The target was a cyclic nucleotide-binding domain-containing protein from Bacillota.

Target sequence: MNFKMLDGEKVIKEGKANRSNFINAQGGKLYLTNKRLVFVGHGKNIGEGTIAVELNEILTYGKAFTFSIFLPIPIPNAMKVVTQKGKKYKFTVYGRKKWIKEINNKINV

Starting minibinder sequence: SELPERYNRSLSPEDEMALLGFLVYLLIQQERGIITEEEMERRIDDFIRGYADVDEEDEGERLDREAMERIVARLMPQARRIARELLNQ

In silico complex, binder last:
Amino acid sequence: MNFKMLDGEKVIKEGKANRSNFINAQGGKLYLTNKRLVFVGHGKNIGEGTIAVELNEILTYGKAFTFSIFLPIPIPNAMKVVTQKGKKYKFTVYGRKKWIKEINNKINV
Amino acid sequence: SELPERYNRSLSPEDEMALLGFLVYLLIQQERGIITEEEMERRIDDFIRGYADVDEEDEGERLDREAMERIVARLMPQARRIARELLNQ
């Protein structure tokens, strides 16, 4: 684990992921726990290393695209998370279908 | 029903613009004869099915496909107008 776990926190799913925004893409790992969705960036991206979103702070989540400025072809391999405070995150993951299913299982009990 | 209250099938403004640009691109390619109308329709369908993650046995995936079909149908008139404007420049 490359992040500090909370009391009673257990990892449910983890995997390689990219976090993208308008300007850059950051490689790292995505973790789903019983309490949070946590992204830990590789050390190359100092200053944006760790993003932690408590599951109860998630307003919406869903499918999203990645796209390249070189080709006008959106790639349907990402998921989005919007927090109650308006923060927006986009993660590109392998097997996003399973990621979304596991998030759904933890949020919509 | 298990419809997740917080699962959102809408596109962000950024993703909607990307989809609109993709549709405009395909329309221009088709109008210039680079791809046929049939090929354009296949590429749009492939995109929709890829968005929904293909397997239709999950109700959520079927709803995702239907939502994307509606979004494409809504954007297509806009895309056609934009493509025509660009081809007339």

Each effect reported here rests on a computed assessment of a predicted interface, so neither structures nor outcomes were measured.

With binder Asp15 changed to Met and Asp64 to Gln, predicted binding was much weaker than for the starting design, the initial baseline. In the first helix, Met15 still touched target Phe65 but lost the hydrogen bond to its backbone and the salt bridge to target Lys90. Gln64, in the third helix, lay against target Lys63 without the former salt bridge. Removing acids from beside lysines was the likely cost.

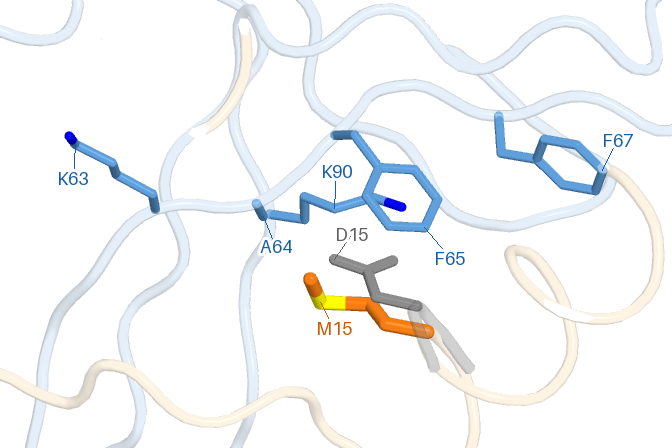
Asp15 to Met near target Phe65 and Lys90, with the old side chain gray, the new one orange and target residues blue. Here and below, any dashes link polar atoms that lie close in one sampled model; some don't hold up in repeat predictions, and the text doesn't count them.

The mutant combining Tyr7 to Val with Tyr51 to Trp was predicted to bind much more weakly. In the binder's N-terminal loop, Tyr7 had covered target Tyr61, Gly62 and Ile100, whereas the shorter valine reached only Tyr61. Trp51, in the second helix, kept the existing contacts and added target Ala64 and Pro76, which made the valine the likelier cause.

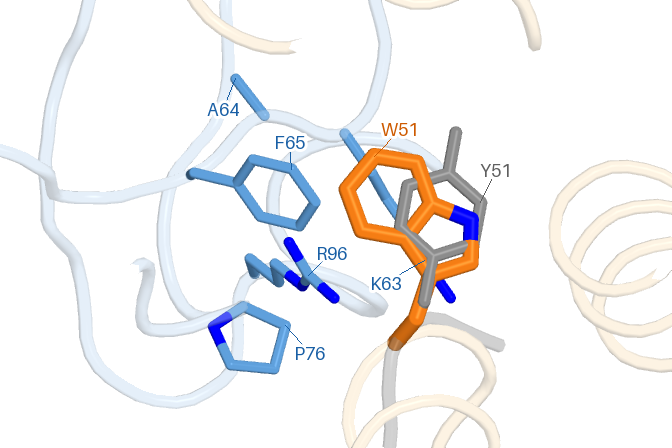
Tyr51 to Trp near target Lys63, Phe65 and Pro76.

Changing Tyr25 to Trp and Tyr51 to Arg left predicted binding about the same, and the baseline was retained. Trp25, in the first helix, left target Pro72, while Arg51 gave up target Lys63, Phe65 and Arg96 and only grazed Pro76 and Asn77. Binder Asp53 also lost its salt bridges. New contacts from binder Arg6, Ala18 and Phe47 may have compensated.

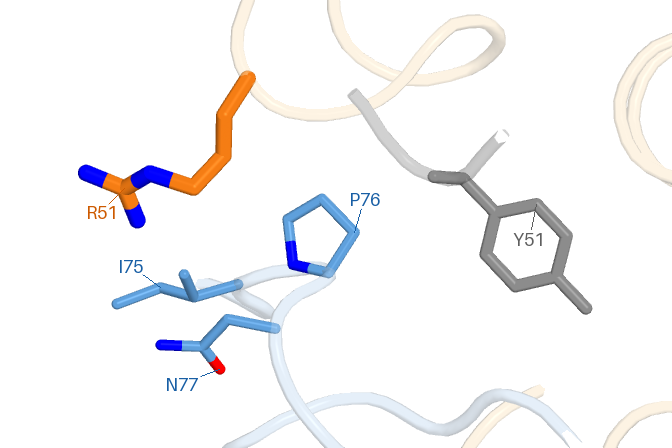
Tyr51 to Arg near target Pro76 and Asn77, with the old binder laid onto the new pose.

Asp15 to Glu together with Glu61 to Ser gave stronger predicted binding, and this mutant became the baseline. The longer Glu15 stayed against target Phe65 and paired with target Lys80 instead of Lys90. Ser61, in the third helix, hydrogen-bonded to target Lys97, whose salt bridge passed to binder Asp58. Both regions thus kept a charge pair, though neither mutation could be credited alone.

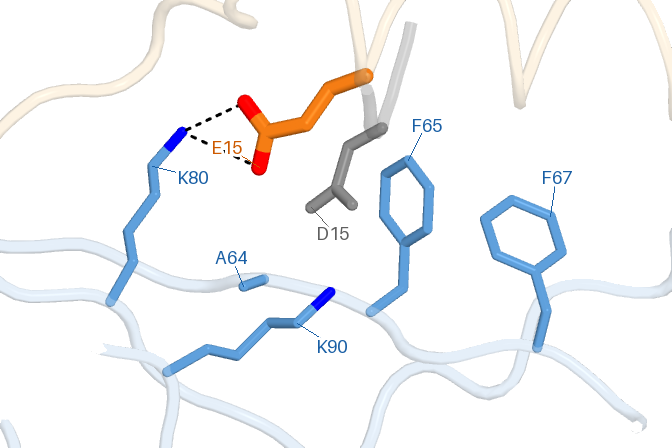
Asp15 to Glu near target Phe65, Lys80 and Lys90.

A mutant carrying Leu19 to Asp and Gly21 to Trp was expected to be a much weaker binder. No reliable complex was obtained. In the first helix, Leu19 had made no stable target contact and Gly21 had only brushed target Pro72, so the added charge or bulk may have disturbed the binder's own packing.

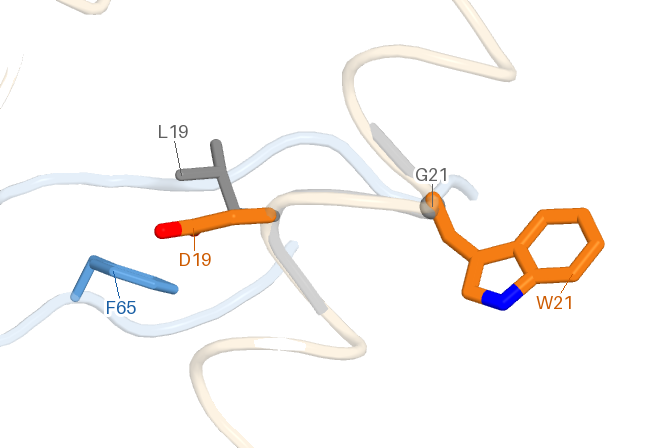
Gly21 to Trp and Leu19 to Asp with target Phe65, laid onto the baseline pose.

Predicted binding was also much weaker for Arg6 to Lys with Asp53 to Asn, and the binder's placement was uncertain. In the baseline, Arg6 had lain along target Leu59, Tyr61 and Ile107, and the loop residue Asp53 had formed salt bridges with target Lys63 and Arg96. Lysine lacks arginine's broad, flat end and asparagine lacks the negative charge, so either could have mattered.

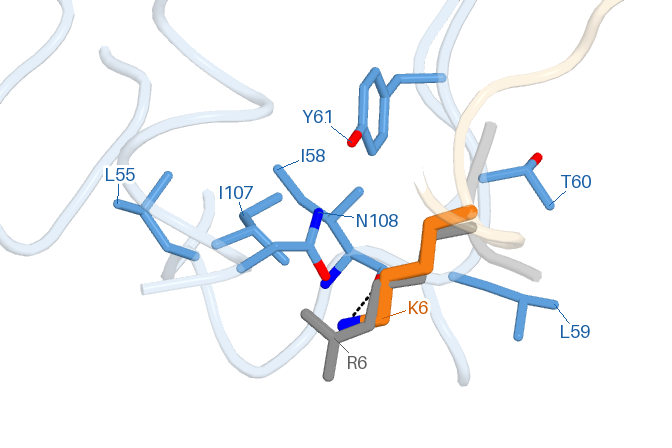
Arg6 to Lys near target Leu59, Tyr61 and Ile107.

When Tyr25 was changed to Leu and Gly50 to Trp, the binder was predicted to bind much more weakly. It had no dependable pose. Tyr25 had rested on target Leu71, Pro72 and Ile73, and the backbone of Gly50, in the second helix, had hydrogen-bonded to target Arg96. A large ring may have obstructed that close approach.

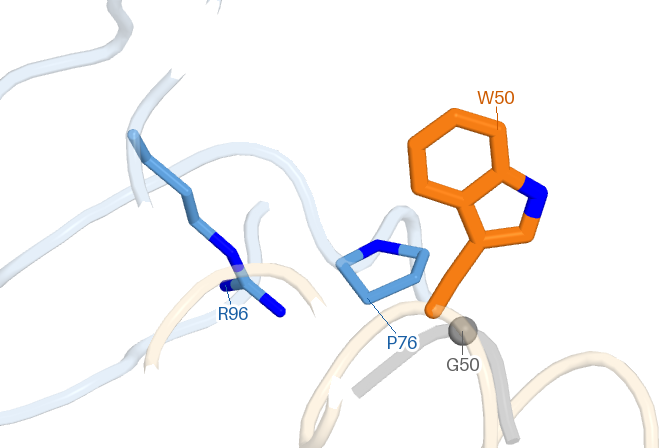
Gly50 to Trp near target Pro76 and Arg96, laid onto the baseline pose.

The loop mutations Asp53 to Val and Glu56 to Gly made predicted binding much weaker. Val53 lost the salt bridges and scarcely reached target Arg96 and Lys97, while position 56 had no lasting target contact in either form. A nonpolar residue probably suited this basic patch poorly, although glycine may also have loosened the loop.

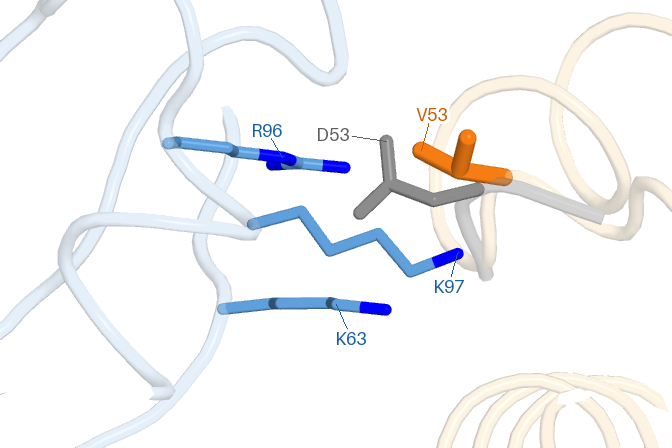
Asp53 to Val near target Lys63, Arg96 and Lys97.

Glu5 to Lys paired with Glu56 to Met was expected to be a weaker binder. Neither loop position held a steady target contact before or after, although binder Tyr25 lost target Leu71 and Pro72. The contacts offered no clear explanation, but a less negative binder may have been less attracted to this lysine-rich target.

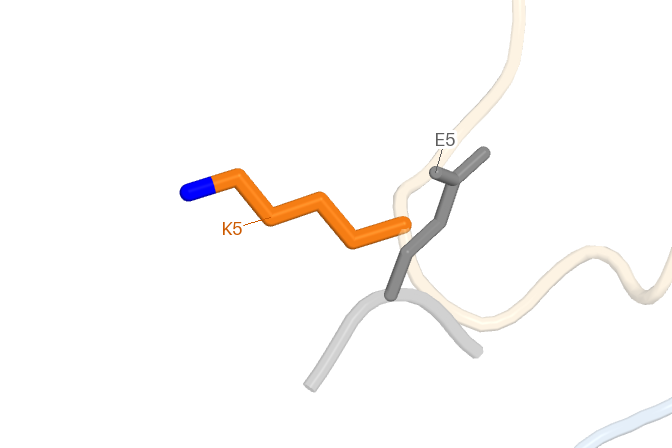
Glu5 to Lys, with no target residue close enough to be drawn.

For Tyr25 to Asp with Phe47 to Met, predicted binding was much weaker. The complex could not be modelled with confidence. Phe47, in the second helix, had packed against target Phe65, Pro74 and Pro76. Flexible methionine may have filled that site less well, and Asp25 would have brought charge to the nonpolar patch around target Pro72.

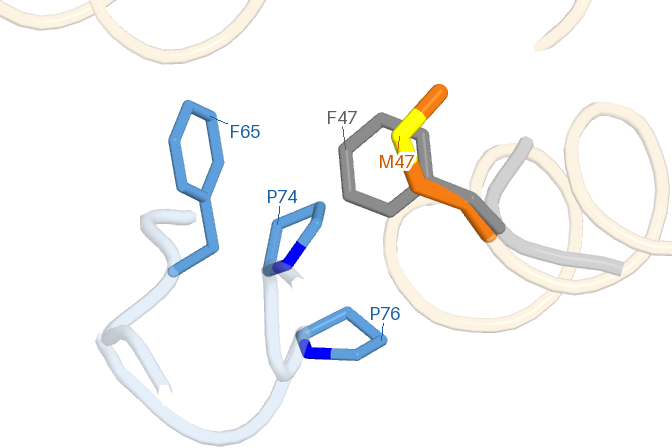
Phe47 to Met near target Phe65, Pro74 and Pro76, laid onto the baseline pose.

The Tyr7 to Trp and Phe47 to His mutant was likewise predicted to bind much more weakly, with no reliable pose. Tryptophan may have fitted poorly where tyrosine had lain over target Gly62 and Ile100, and histidine is more polar than the phenylalanine that had faced target Phe65.

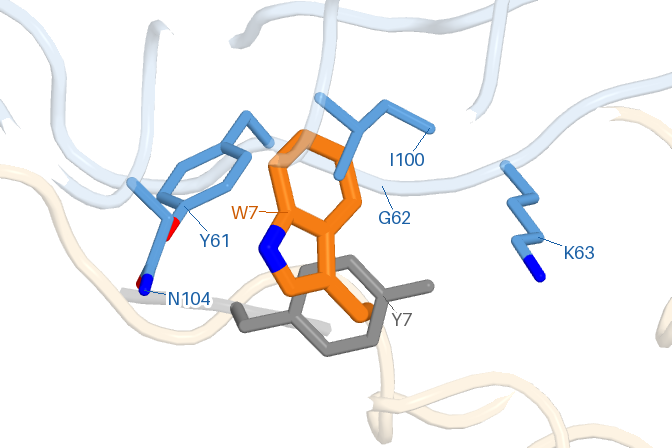
Tyr7 to Trp near target Tyr61, Gly62 and Ile100, laid onto the baseline pose.

Changing Glu31 to Ala and Ser61 to Pro produced much weaker predicted binding and an uncertain complex. Glu31, in the first helix, had made no stable target contact. Proline lacks the hydroxyl that Ser61 could offer target Lys97, and it may have distorted the third helix.

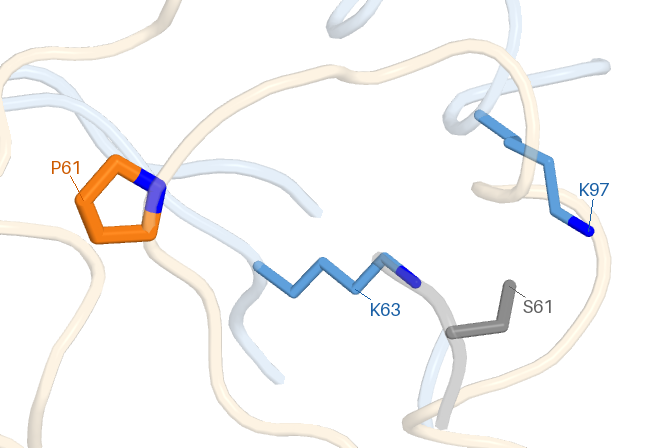
Ser61 to Pro near target Lys63 and Lys97, laid onto the baseline pose.

With Asp58 changed to Trp and Ser61 to Thr, the design was expected to be a much weaker binder. In its loop, Trp58 traded the salt bridge with target Lys97 for packing against Lys97 and Ile100. Thr61 lost the hydrogen bond to the same lysine, suggesting that nonpolar contact was a poor substitute for polar partners there.

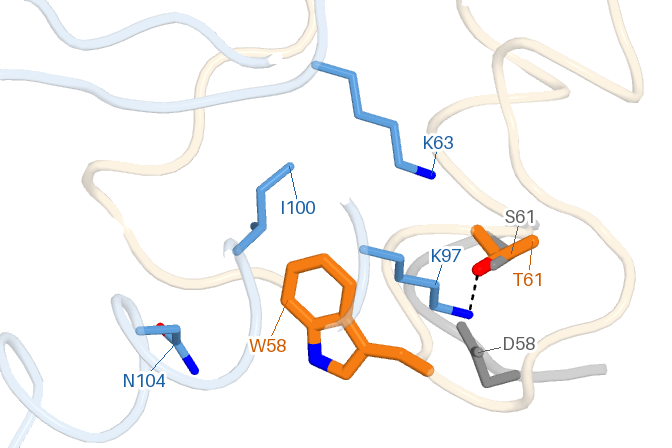
Asp58 to Trp and Ser61 to Thr near target Lys63, Lys97 and Ile100.

Tyr7 to Phe combined with Asp53 to Ser was predicted to bind much more weakly. No trustworthy pose emerged. Phenylalanine retained the ring that had covered target Tyr61 and Ile100, whereas serine removed the charge facing target Lys63 and Arg96. Position 53 was therefore the stronger suspect, though the tyrosine hydroxyl might also have mattered.

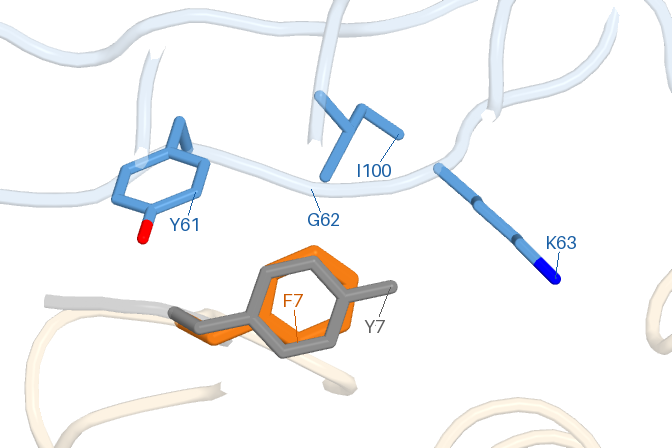
Tyr7 to Phe near target Tyr61, Gly62 and Ile100.

Predicted binding was essentially unchanged by Ala18 to Leu with Tyr51 to Trp, and neither was carried forward. In the first helix, Leu18 kept target Phe67 and added Phe65, while Trp51 exchanged Phe65 for target Pro76. This tolerance of Trp51 supported the inference that Val7 had caused the earlier loss.

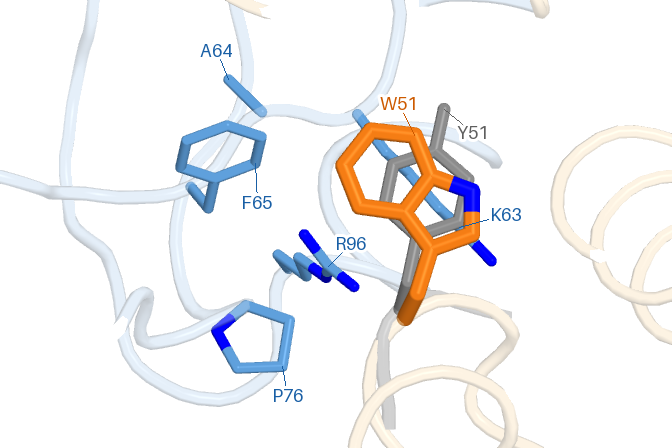
Tyr51 to Trp near target Lys63, Phe65 and Pro76.

The pairing of Arg6 to Lys and Asp64 to Gln gave much weaker predicted binding. Lys6 kept target Leu59 and Tyr61 and hydrogen-bonded to the target Ile58 backbone, but no longer reached Ile107. Gln64 again lacked the salt bridge to target Lys63. Each mutation had also accompanied an earlier loss, but neither was tested alone.

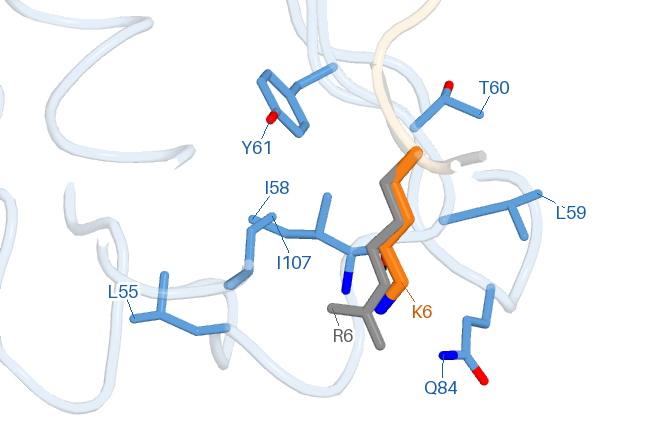
Arg6 to Lys near target Ile58, Leu59, Tyr61 and Ile107.

The mutant with Pro4 to Ser and Phe22 to Trp was predicted to bind more tightly and became the baseline. Pro4 had made no steady contact, but Ser4 hydrogen-bonded to target Tyr61 and, through its backbone, to target Asn104, which binder Glu2 and Leu3 now also engaged. Trp22, in the first helix, kept target Pro74 but lost Ile73, and binder Tyr25 lost target Leu71 and Pro72. The newly anchored N-terminus was a plausible source of the gain, though it was not isolated.

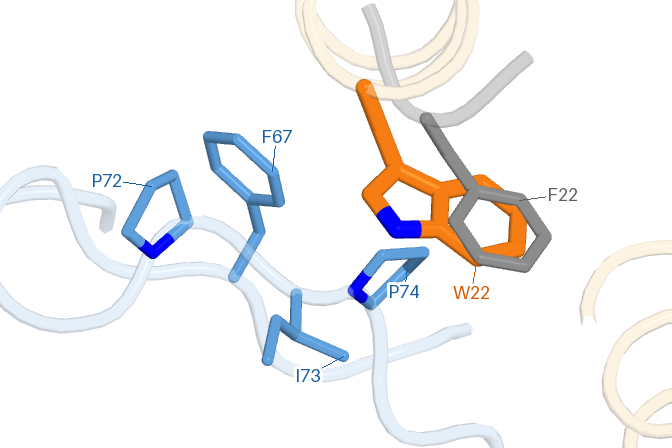
Phe22 to Trp near target Ile73 and Pro74.

Asn8 to Phe with Ala18 to Met had no appreciable effect on predicted binding, so the baseline stood. Like the asparagine, Phe8 touched target Thr60 and paired backbone to backbone with target Tyr61, an interaction that needs no particular side chain. Met18 touched target Phe22 and Phe67, as alanine had.

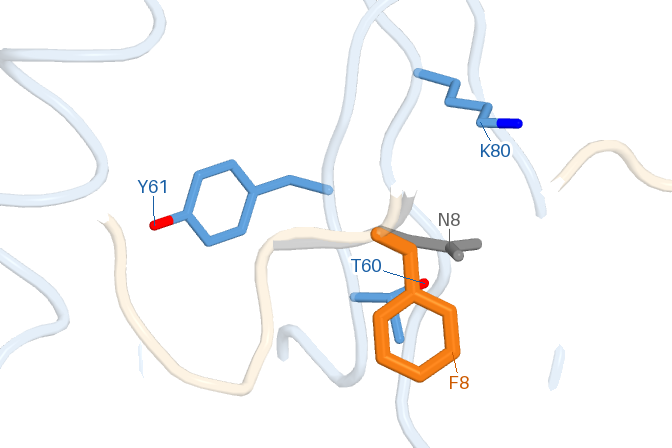
Asn8 to Phe near target Thr60 and Tyr61.

Leu3 to Phe with Glu66 to Arg was expected to be a weaker binder and was not kept. Leu3 had packed against target Asn104, which Phe3 only skimmed, and third-helix position 66 made no stable target contact either way. Binder Glu14 and Glu15 also lost packing against target Phe22 and Lys80, respectively. Poorer N-terminal fit or added positive charge could have been responsible.

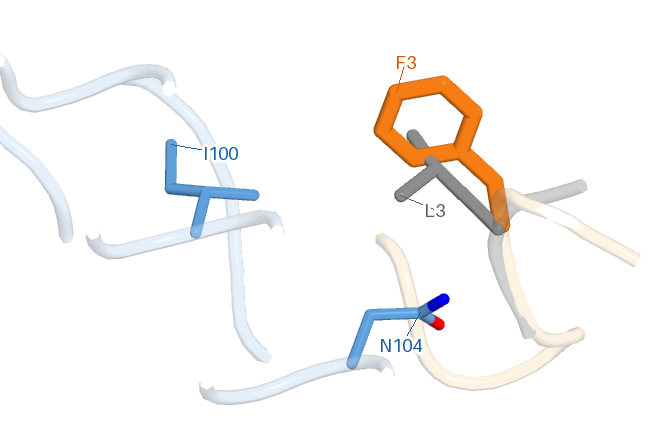
Leu3 to Phe near target Ile100 and Asn104.

The best design carried Pro4 to Ser, Asp15 to Glu, Phe22 to Trp and Glu61 to Ser. It had a confidently modelled interface and was predicted to bind much more tightly than the starting design.

Final sequence: SELSERYNRSLSPEEEMALLGWLVYLLIQQERGIITEEEMERRIDDFIRGYADVDEEDEGSRLDREAMERIVARLMPQARRIARELLNQ

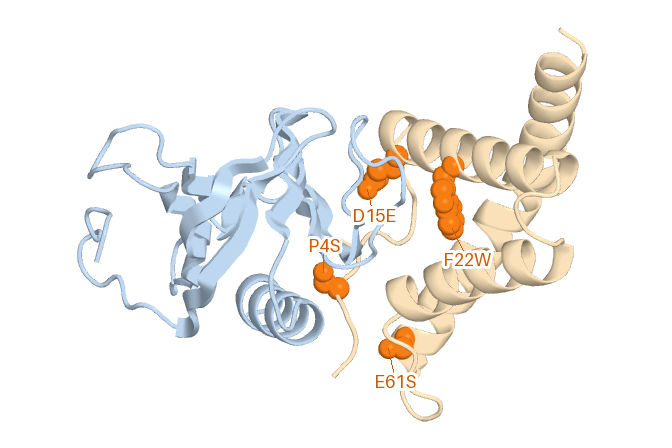
The final complex, with the target pale blue, the binder pale orange and side chains that differ from the start as orange spheres.

Because mutations came in pairs, preferences at single positions remained inferences. The predictions favored an N-terminal loop laid along the target strand around Tyr61, with Ser4 supplying hydrogen bonds and Arg6 and Tyr7 covering the adjoining nonpolar surface. They also favored Phe47 against target Phe65, Pro74 and Pro76, with an aromatic residue at binder position 22 beside Pro74. The target's basic residues were best met by binder Glu15 at Lys80, Asp53 at Lys63 and Arg96, Asp64 at Lys63, and Asp58 with Ser61 at Lys97. Binder positions 8, 18 and 51 accepted other side chains without gain. The changes to avoid, by these predictions, were removing those acids, making the binder more positive, replacing Arg6, Tyr7 or Phe47, adding bulk at Gly21 or Gly50, and placing proline in the third helix.